Antibody Fv designs against a Bacillales tRNA methyltransferase

The starting design was an antibody Fv set against a mostly helical face of a Bacillales tRNA methyltransferase, possibly a single domain of the enzyme.

Target: MKIFENIINHKINTITTDELLKYAKQFHIKITRQQAHDIANYLHGSNINIFDHSGRKTVIKEIAKIAGPETAKELNKLFVQFTK

Starting design: VH: EVQLQESGPSLVKPSQTLSLTCSVTGDSDDKDYWSWIRKFPGNKLEYMGYINDEGSTYYHPSLKSRISITRDTSKNQHYLQLSSVTTEDTATYYCANIALDYWGEGTLVTVSA VL: DIVLTQSPATLSVTPGDSVSLSCRASQSVVRILHWYQQKSHESPRLLIKYASILESGIPSRFSGSGSGTDFTLSINSVETEDFGMYFCQQDFNLPETFGGGTKLEIK

Modelled complex:
């Protein structure tokens, strides 16, 4: 499981604007390119472990500042798909 | 609610450039990304690449020297060019959105002398 | 490139049978694995996204399972309109790749 978690964390911490927009479209989550860019930049600098509850809570709070709380909740559902 | 339609020549000679147009109609997101996919005889599918809403592209590494994907947002059209074709490029060509949940009807392109 | 290997290559069945189609990835794609149906002279149709999420409008007899490298598409009680090709696809890493397909045909 640790190897699996490292793969997922690496993907989240290196996600590109284009990838984030693609995954959002697949989940019918509307974000703008600027919002996706700002979220991806935040994730790049954060070295987040999304398997850590406090780390994921922090990520969702920051995403809510960028795109609003409803979009952040929807994006959290997407992140959960990565952790299953 | 989004409709995609490929168009272009159905026969191309070896060494020529294959050129296809994808026309998008319906309630499309102008910010969507557009993909090209091809299906070879024998049912093998290959993702060829995409163009994003800013005109930046991704190309499959095996095609990178021969492929060009472009767009004209004023016409709601996207274009595929594949240069120096051989008979191994014979395939049905599809355009699709980035999520691959909307596909065109597909167009068979045969490369033959 | 992530190679997706589908098995069997062909399934010959009678309507009413239940079937399972396998897709194995050469490396983990987490759950970012999708299933498509393509009938003769038609475009691919998305059935299942993210291993197990049924696309809107797809009959409930279709279901998907798996994560990591091993994935299964199940059809409970095959109907005559289900015959055709089935492909798995991953877009976890570029290039996106498809499996070689499973042909579901009438016995």
């Amino acid at each position: 499981m640790k190897i699996f978690e490292n793969i997922i964390n690496h993907k989240i911490n290196t996600i590109t604007t284009d990838e984030l927009l693609k995954y959002a479209k697949q989940f019918h989550i509307k974000i703008t390119r600027q919002q996706a860019h700002d979220i991806a930049n935040y994730l790049h600098g954060s070295n987040i472990n999304i398997f850590d509850h406090s780390g994921r809570k922090t990520v969702i709070k920051e995403i809510a500042k960028i795109a609003g709380p409803e979009t952040a909740k929807e994006l959290n559902k997407l992140f959960v798909q990565f952790t299953k | 609610e989004v409709q995609l339609q490929e168009s272009g020549p159905s026969l191309v000679k070896p060494s020529q450039t294959l050129s296809l147009t994808c026309s998008v109609t319906g309630d499309s997101d102008d910010k969507d990304y557009w993909s090209w996919i091809r299906k070879f005889p024998g049912n093998k599918l290959e993702y060829m690449g995409y163009i994003n809403d800013e005109g930046s592209t991704y190309y499959h590494p095996s095609l990178k020297s021969r492929i060009s994907i472009t767009r004209d947002t004023s016409k709601n059209q996207h274009y595929l060019q594949l240069s120096s074709v051989t008979t191994e490029d014979t395939a049905t060509y599809y355009c699709a959105n980035i999520a691959l949940d909307y596909w065109g009807e597909g167009t068979l392109v045969t490369v033959s002398a | 490139d992530i190679v997706l290997t589908q098995s069997p290559a062909t399934l010959s069945v009678t309507p009413g049978d239940s079937v399972s189609l396998s897709c194995r990835a050469s490396q983990s794609v987490v759950r970012i694995l999708h299933w498509y149906q393509q009938k003769s002279h038609e475009s691919p149709r998305l059935l299942i996204k993210y291993a197990s999420i049924l696309e809107s409008g797809i009959p409930s007899r279709f279901s998907g399972s798996g994560s990591g490298t091993d994935f299964t598409l199940s059809i409970n009680s095959v109907e005559t309109e289900d015959f055709g090709m089935y492909f798995c696809q991953q877009d976890f890493n570029l290039p996106e790749t498809f499996g070689g397909g499973t042909k579901l045909e009438i016995k």

The heavy chain met target Asp18, Leu21, Lys22 and Arg33, largely through polar contacts. The light chain covered the target's hydrophobic Phe4, Ile7, Ile8, Tyr23, Phe27, Leu78 and Phe82, and made polar contacts with Lys11, Lys22, Gln26 and His28. Numbering is sequential along each chain, not by an antibody scheme.

All structures and binding effects here were predicted from modelled interfaces, not measured. Each step was compared with the parent, the best design up to that point.

Step 1. Light-chain Ser28→Met had a positive predicted effect and was kept. In CDR-L1, serine had only grazed target Phe4, whereas methionine lay against Phe4 and Ile7. Its longer, nonpolar side chain probably covered more of this hydrophobic patch. Light-chain Ile53 also reached target Phe27, and light-chain Ser67 hydrogen-bonded to the target's Lys84 backbone.

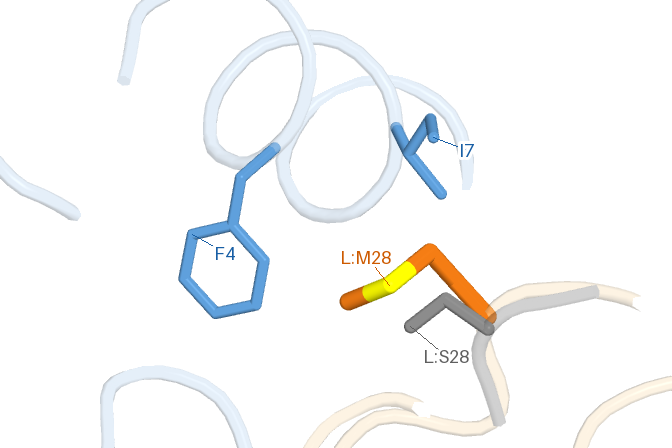
Light-chain Ser28→Met beside target Phe4 and Ile7, with the old side chain gray, the new one orange and target residues blue. These views use one predicted model apiece and draw its polar contacts as dashes; the text follows the consensus of the predictions, so the two can differ.

Step 2. For light-chain Tyr50→Phe, the predicted effect was positive, giving a new parent. This CDR-L2 ring gave up its hydrogen bond to target Gln26, stayed against Gln26, Phe27, Leu78 and Gln81, and added Tyr23. The hydroxyl seemed dispensable in this largely hydrophobic site. Heavy-chain Asp32 also gained a salt bridge to target Lys25, so the benefit may not have been local.

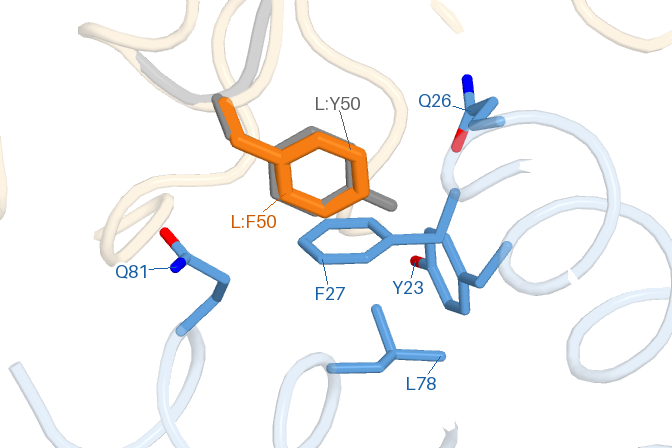
Light-chain Tyr50→Phe among target Tyr23, Gln26, Phe27, Leu78 and Gln81.

Step 3. Light-chain Asp91→Phe had a strongly negative predicted effect and was dropped. The CDR-L3 aspartate had formed a salt bridge with target Lys22 and a hydrogen bond with Gln26. Phenylalanine rested against Lys22 and Tyr23 but could supply neither interaction, and the backbone hydrogen bond to Lys22 also went. Leaving that lysine without its acidic partner was the likely cost.

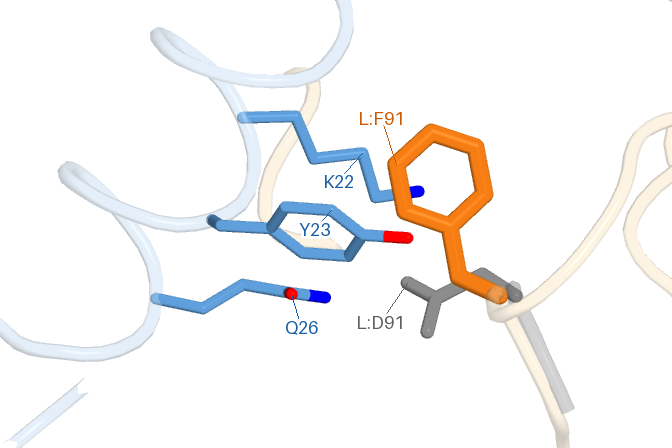
Light-chain Asp91→Phe beside target Lys22, Tyr23 and Gln26.

Step 4. With light-chain Lys49→Tyr, the predicted effect was negative, and the parent stood. This framework lysine had hydrogen-bonded to target His28 and the Gln26 backbone. Tyrosine lay against Gln26, Phe27 and His28 without those bonds, suggesting that a flexible donor suited this spot better than a ring.

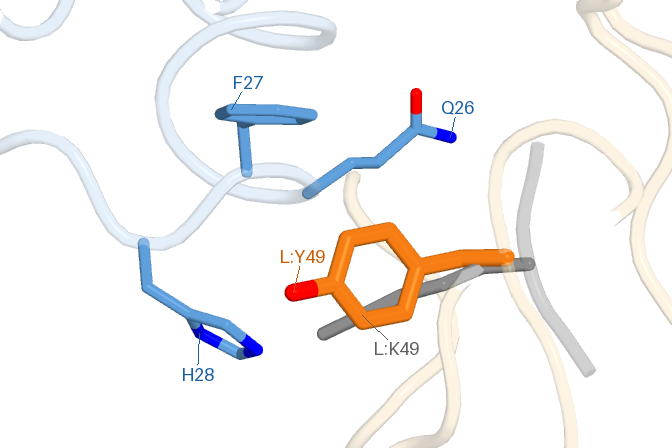
Light-chain Lys49→Tyr beside target Gln26, Phe27 and His28.

Step 5. Heavy-chain Asn52→Thr/light-chain Phe92→Lys was strongly negative in its predicted effect and was discarded. The asparagine, in CDR-H2, had hydrogen-bonded to target Asp18, and the phenylalanine, in CDR-L3, had lain against target Ile7, Lys11 and Phe82. The new complex could not be placed reliably. A positive charge near Lys11 and hydrophobic residues was a plausible problem, but neither swap was tested alone.

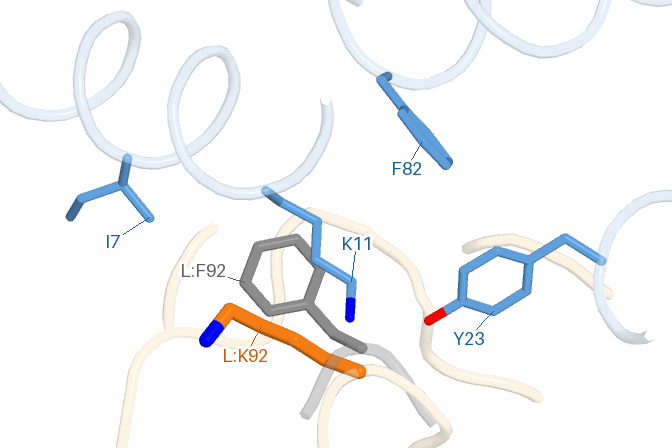
Light-chain Phe92→Lys with target Ile7, Lys11, Tyr23 and Phe82.

Step 6. Light-chain Val30→Phe made no appreciable predicted difference and was not kept. Valine, in CDR-L1, had touched target Ile8 and Phe82, while the ring touched Phe4, Ile7 and Ile8. It apparently traded one part of the hydrophobic patch for another.

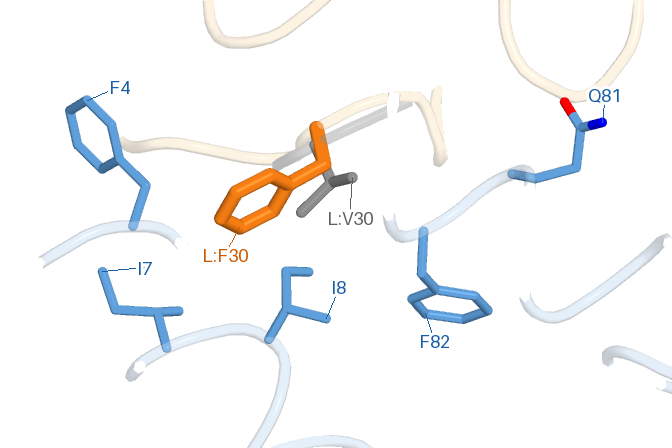
Light-chain Val30→Phe near target Phe4, Ile7, Ile8, Gln81 and Phe82.

Step 7. The predicted effect of heavy-chain Tyr33→Phe/light-chain Val30→Ala was positive, and both swaps were carried forward. The CDR-H1 ring lost its hydrogen bonds to target Asp18 and Arg33, stayed against Asp18 and Leu21, and added Lys25. Alanine kept target Phe82 but lost Ile8, while neighboring light-chain Arg31 gained a backbone-to-backbone hydrogen bond with target Gln81. The smaller residue may have let CDR-L1 settle closer, though neither swap could be credited separately.

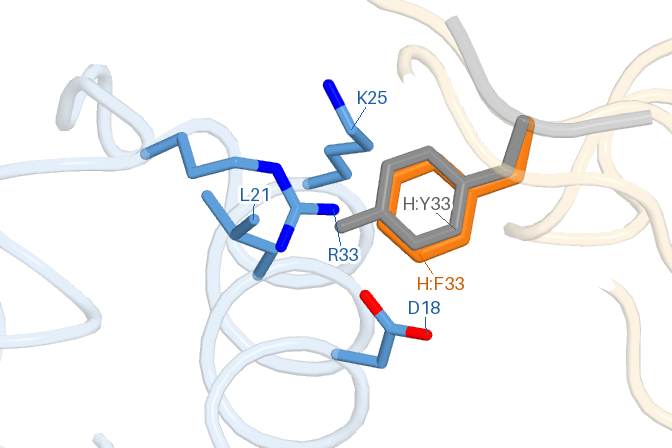
Heavy-chain Tyr33→Phe near target Asp18, Leu21, Lys25 and Arg33.

Step 8. Light-chain Asn93→His was predicted to be neutral, leaving the parent in place. Asparagine had only brushed target Lys11, and histidine found no lasting partner. This CDR-L3 side chain seemed to contribute little.

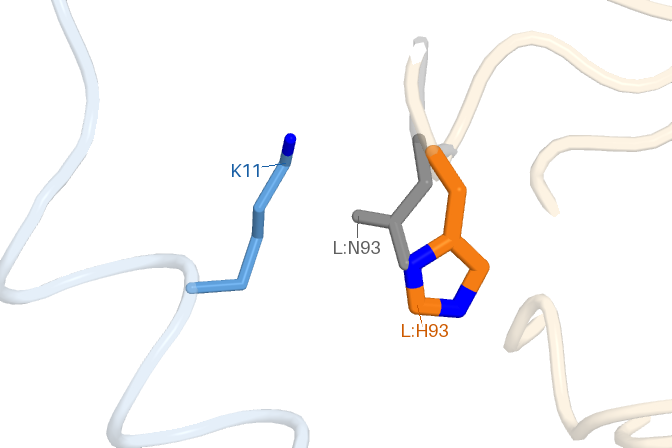
Light-chain Asn93→His near target Lys11.

Step 9. Heavy-chain Lys31→Asp also had a neutral predicted effect and was set aside. Both residues sat in CDR-H1 at the fringe of target Lys25, probably too loosely engaged for the charge reversal to matter.

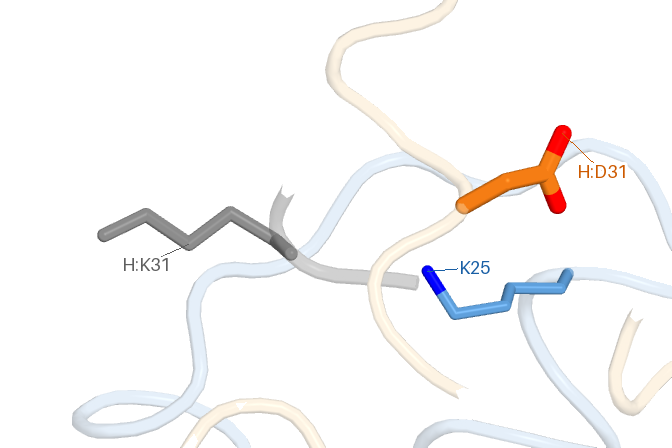
Heavy-chain Lys31→Asp near target Lys25, with the old binder overlaid on the new pose.

Step 10. Heavy-chain Tyr50→Arg left predicted binding about level and was not adopted. The CDR-H2 tyrosine had touched and hydrogen-bonded to target Asp18, whereas arginine sat near the like-charged Lys22. A new salt bridge from light-chain Glu96 to that lysine may have eased the repulsion.

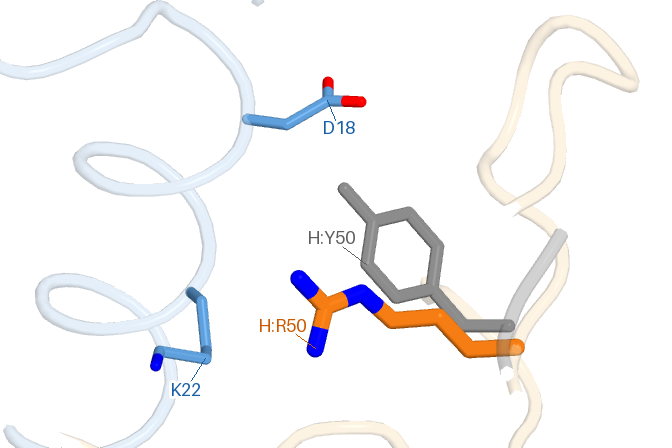
Heavy-chain Tyr50→Arg near target Asp18 and Lys22.

Step 11. For light-chain Ile32→Phe, the prediction was neutral, and isoleucine stayed. The larger CDR-L1 residue retained target Tyr23, Gln81 and Phe82 and reached Leu78. However, hydrogen bonds from light-chain His34 to target Gln26 and from the light-chain Asp91 backbone to target Lys22 disappeared, possibly offsetting the extra coverage.

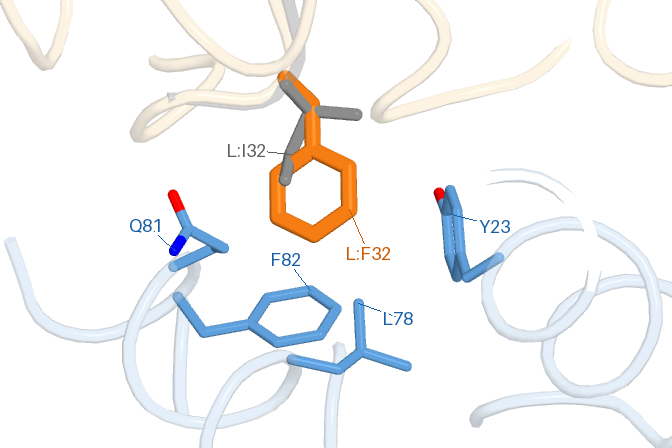
Light-chain Ile32→Phe among target Tyr23, Leu78, Gln81 and Phe82.

Step 12. The reversion light-chain Phe50→Tyr had no clear predicted effect, so phenylalanine remained. Tyrosine touched the same target residues and regained its hydrogen bond to Gln26, while light-chain His34 lost its own. The advantage in step 2 thus seemed to depend on context, with either ring fitting this parent.

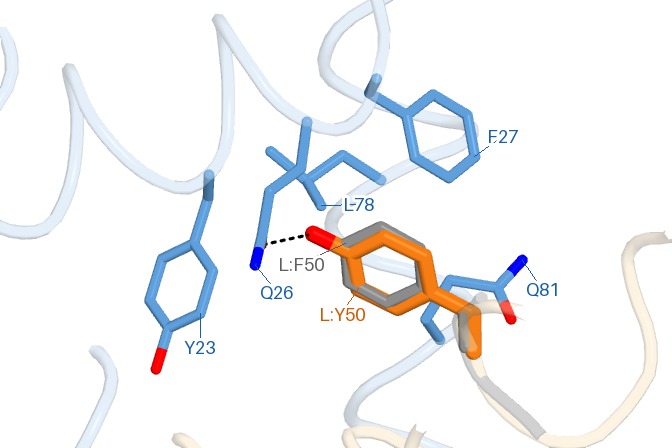
Light-chain Phe50→Tyr among target Tyr23, Gln26, Phe27, Leu78 and Gln81.

Step 13. Heavy-chain Asp53→Trp came out neutral in the prediction and was not retained. This CDR-H2 aspartate had formed a salt bridge with target Arg33 but sat near the like-charged Asp18. Tryptophan removed both interactions and lay against Thr17, Leu21 and Arg33, while heavy-chain Phe33 lost target Leu21 and Lys25. Gains and losses apparently balanced.

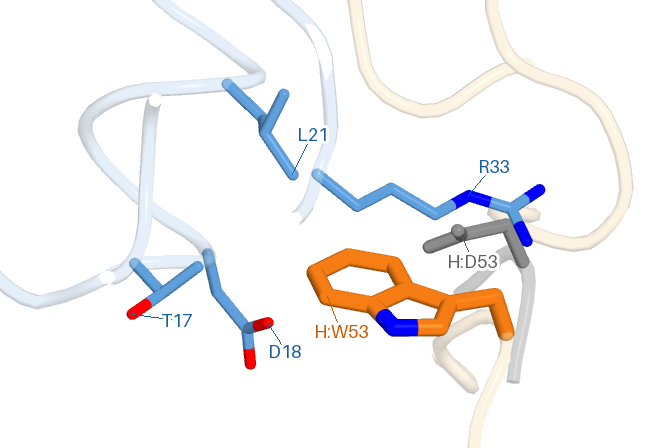
Heavy-chain Asp53→Trp near target Thr17, Asp18, Leu21 and Arg33.

Step 14. After heavy-chain Phe33→Leu, predicted binding was essentially unchanged, as was the parent. Leucine kept target Asp18 but lost Leu21 and Lys25. New salt bridges, from heavy-chain Asp32 to target Lys25 and light-chain Glu96 to target Lys22, may have compensated. A ring seemed unnecessary here.

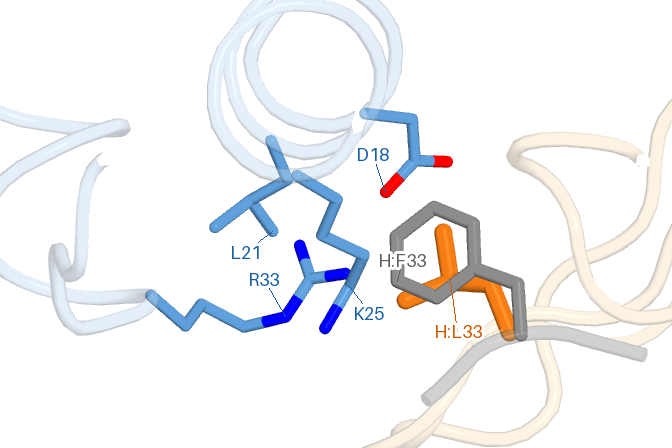
Heavy-chain Phe33→Leu near target Asp18, Leu21, Lys25 and Arg33.

Step 15. Light-chain Phe50→Ser/Phe92→Gln produced a large negative predicted effect and was rejected. Serine kept target Phe27 but lost Gln26, Leu78 and Gln81. Glutamine held a backbone hydrogen bond to target Lys11 but lost the one to Tyr23, along with the ring's fit against Ile7, Ile8, Lys11 and Phe82. Uncovering hydrophobic surface was the likely cause, though each swap's share was unknown.

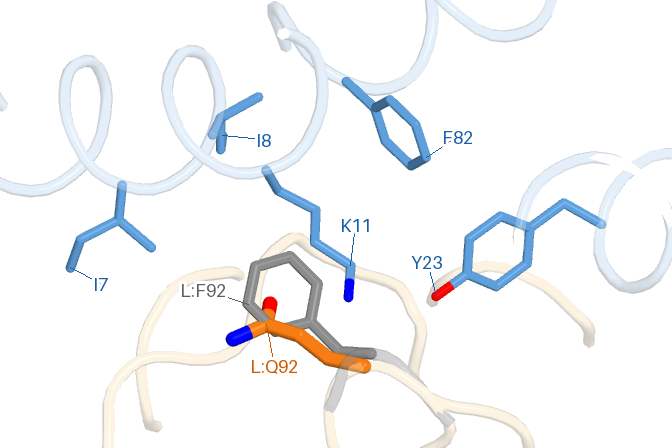
Light-chain Phe92→Gln near target Ile7, Ile8, Lys11, Tyr23 and Phe82.

Step 16. A negative predicted effect ruled out heavy-chain Phe33→Gly/light-chain Arg31→Met. Glycine gave up the ring's contacts with target Asp18, Leu21 and Lys25. Methionine, in CDR-L1, touched target Gln81 and Phe82 but lost arginine's hydrogen bonds to Gln81 and its contact with Lys84. Either the missing side chain or the missing polar contacts could have been responsible.

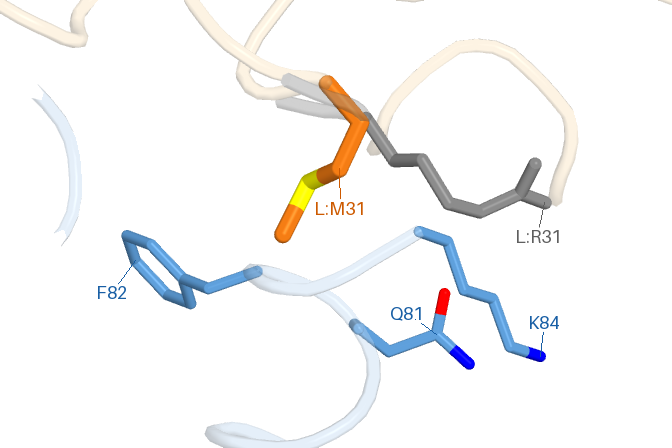
Light-chain Arg31→Met near target Gln81, Phe82 and Lys84.

Step 17. Heavy-chain Asp29→Phe had a neutral predicted effect and was not taken forward. The CDR-H1 salt bridge to target Lys25 vanished, and the ring found no stable contact. That bridge was probably worth little, as is common for solvent-exposed charge pairs.

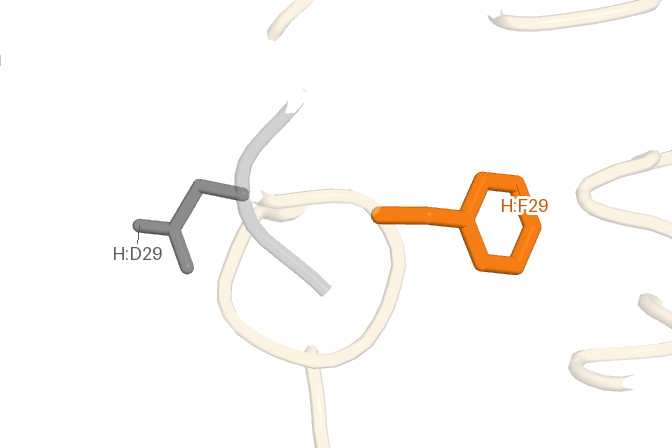
Heavy-chain Asp29→Phe, with the old binder overlaid on the new pose and no target residue close enough to draw.

Step 18. With heavy-chain Tyr50→Asn, the predicted effect was again neutral, and tyrosine stayed. The shorter side chain lost the contact and hydrogen bond with target Asp18. Together with step 10, this suggested that the interaction was dispensable.

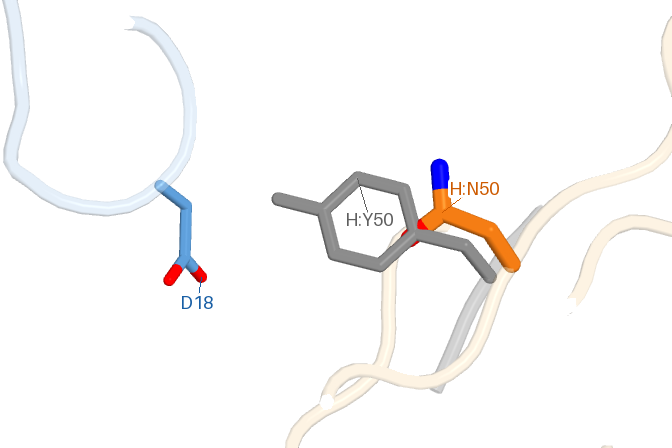
Heavy-chain Tyr50→Asn near target Asp18.

The best design came from step 7 and carried light-chain Ser28→Met/Val30→Ala/Tyr50→Phe and heavy-chain Tyr33→Phe. Its predicted binding was far better than the starting design's, and its interface was modelled with confidence.

Final design: VH: EVQLQESGPSLVKPSQTLSLTCSVTGDSDDKDFWSWIRKFPGNKLEYMGYINDEGSTYYHPSLKSRISITRDTSKNQHYLQLSSVTTEDTATYYCANIALDYWGEGTLVTVSA VL: DIVLTQSPATLSVTPGDSVSLSCRASQMVARILHWYQQKSHESPRLLIKFASILESGIPSRFSGSGSGTDFTLSINSVETEDFGMYFCQQDFNLPETFGGGTKLEIK

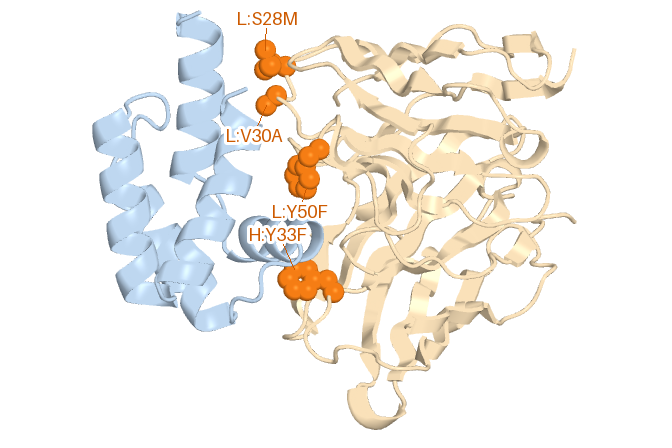
The whole final complex, with the target pale blue, the binder pale orange and side chains that differ from the start as orange spheres.

The predictions favored an interface carried mainly by the light chain. Its clearest preferences were an acid at 91 facing target Lys22, a lysine donating hydrogen bonds from 49 to target Gln26 and His28, and a long nonpolar residue at 28 against the target's Phe4 patch. Rings at either position 49 or 91 were disfavored.

Less directly, since the evidence came from combined swaps, they favored aromatic residues at light-chain 50, against target Phe27 and Leu78, and 92, against target Ile7, Ile8 and Phe82. Similar evidence supported light-chain Arg31 beside target Gln81 and a hydrophobic side chain at heavy-chain 33. Heavy-chain 29, 31, 50 and 53 and light-chain 93 tolerated change, and extra bulk at light-chain 30 or 32 brought no gain. Above all, the predictions argued against removing the acid at light-chain 91 or replacing the light chain's aromatic anchors with polar or charged residues.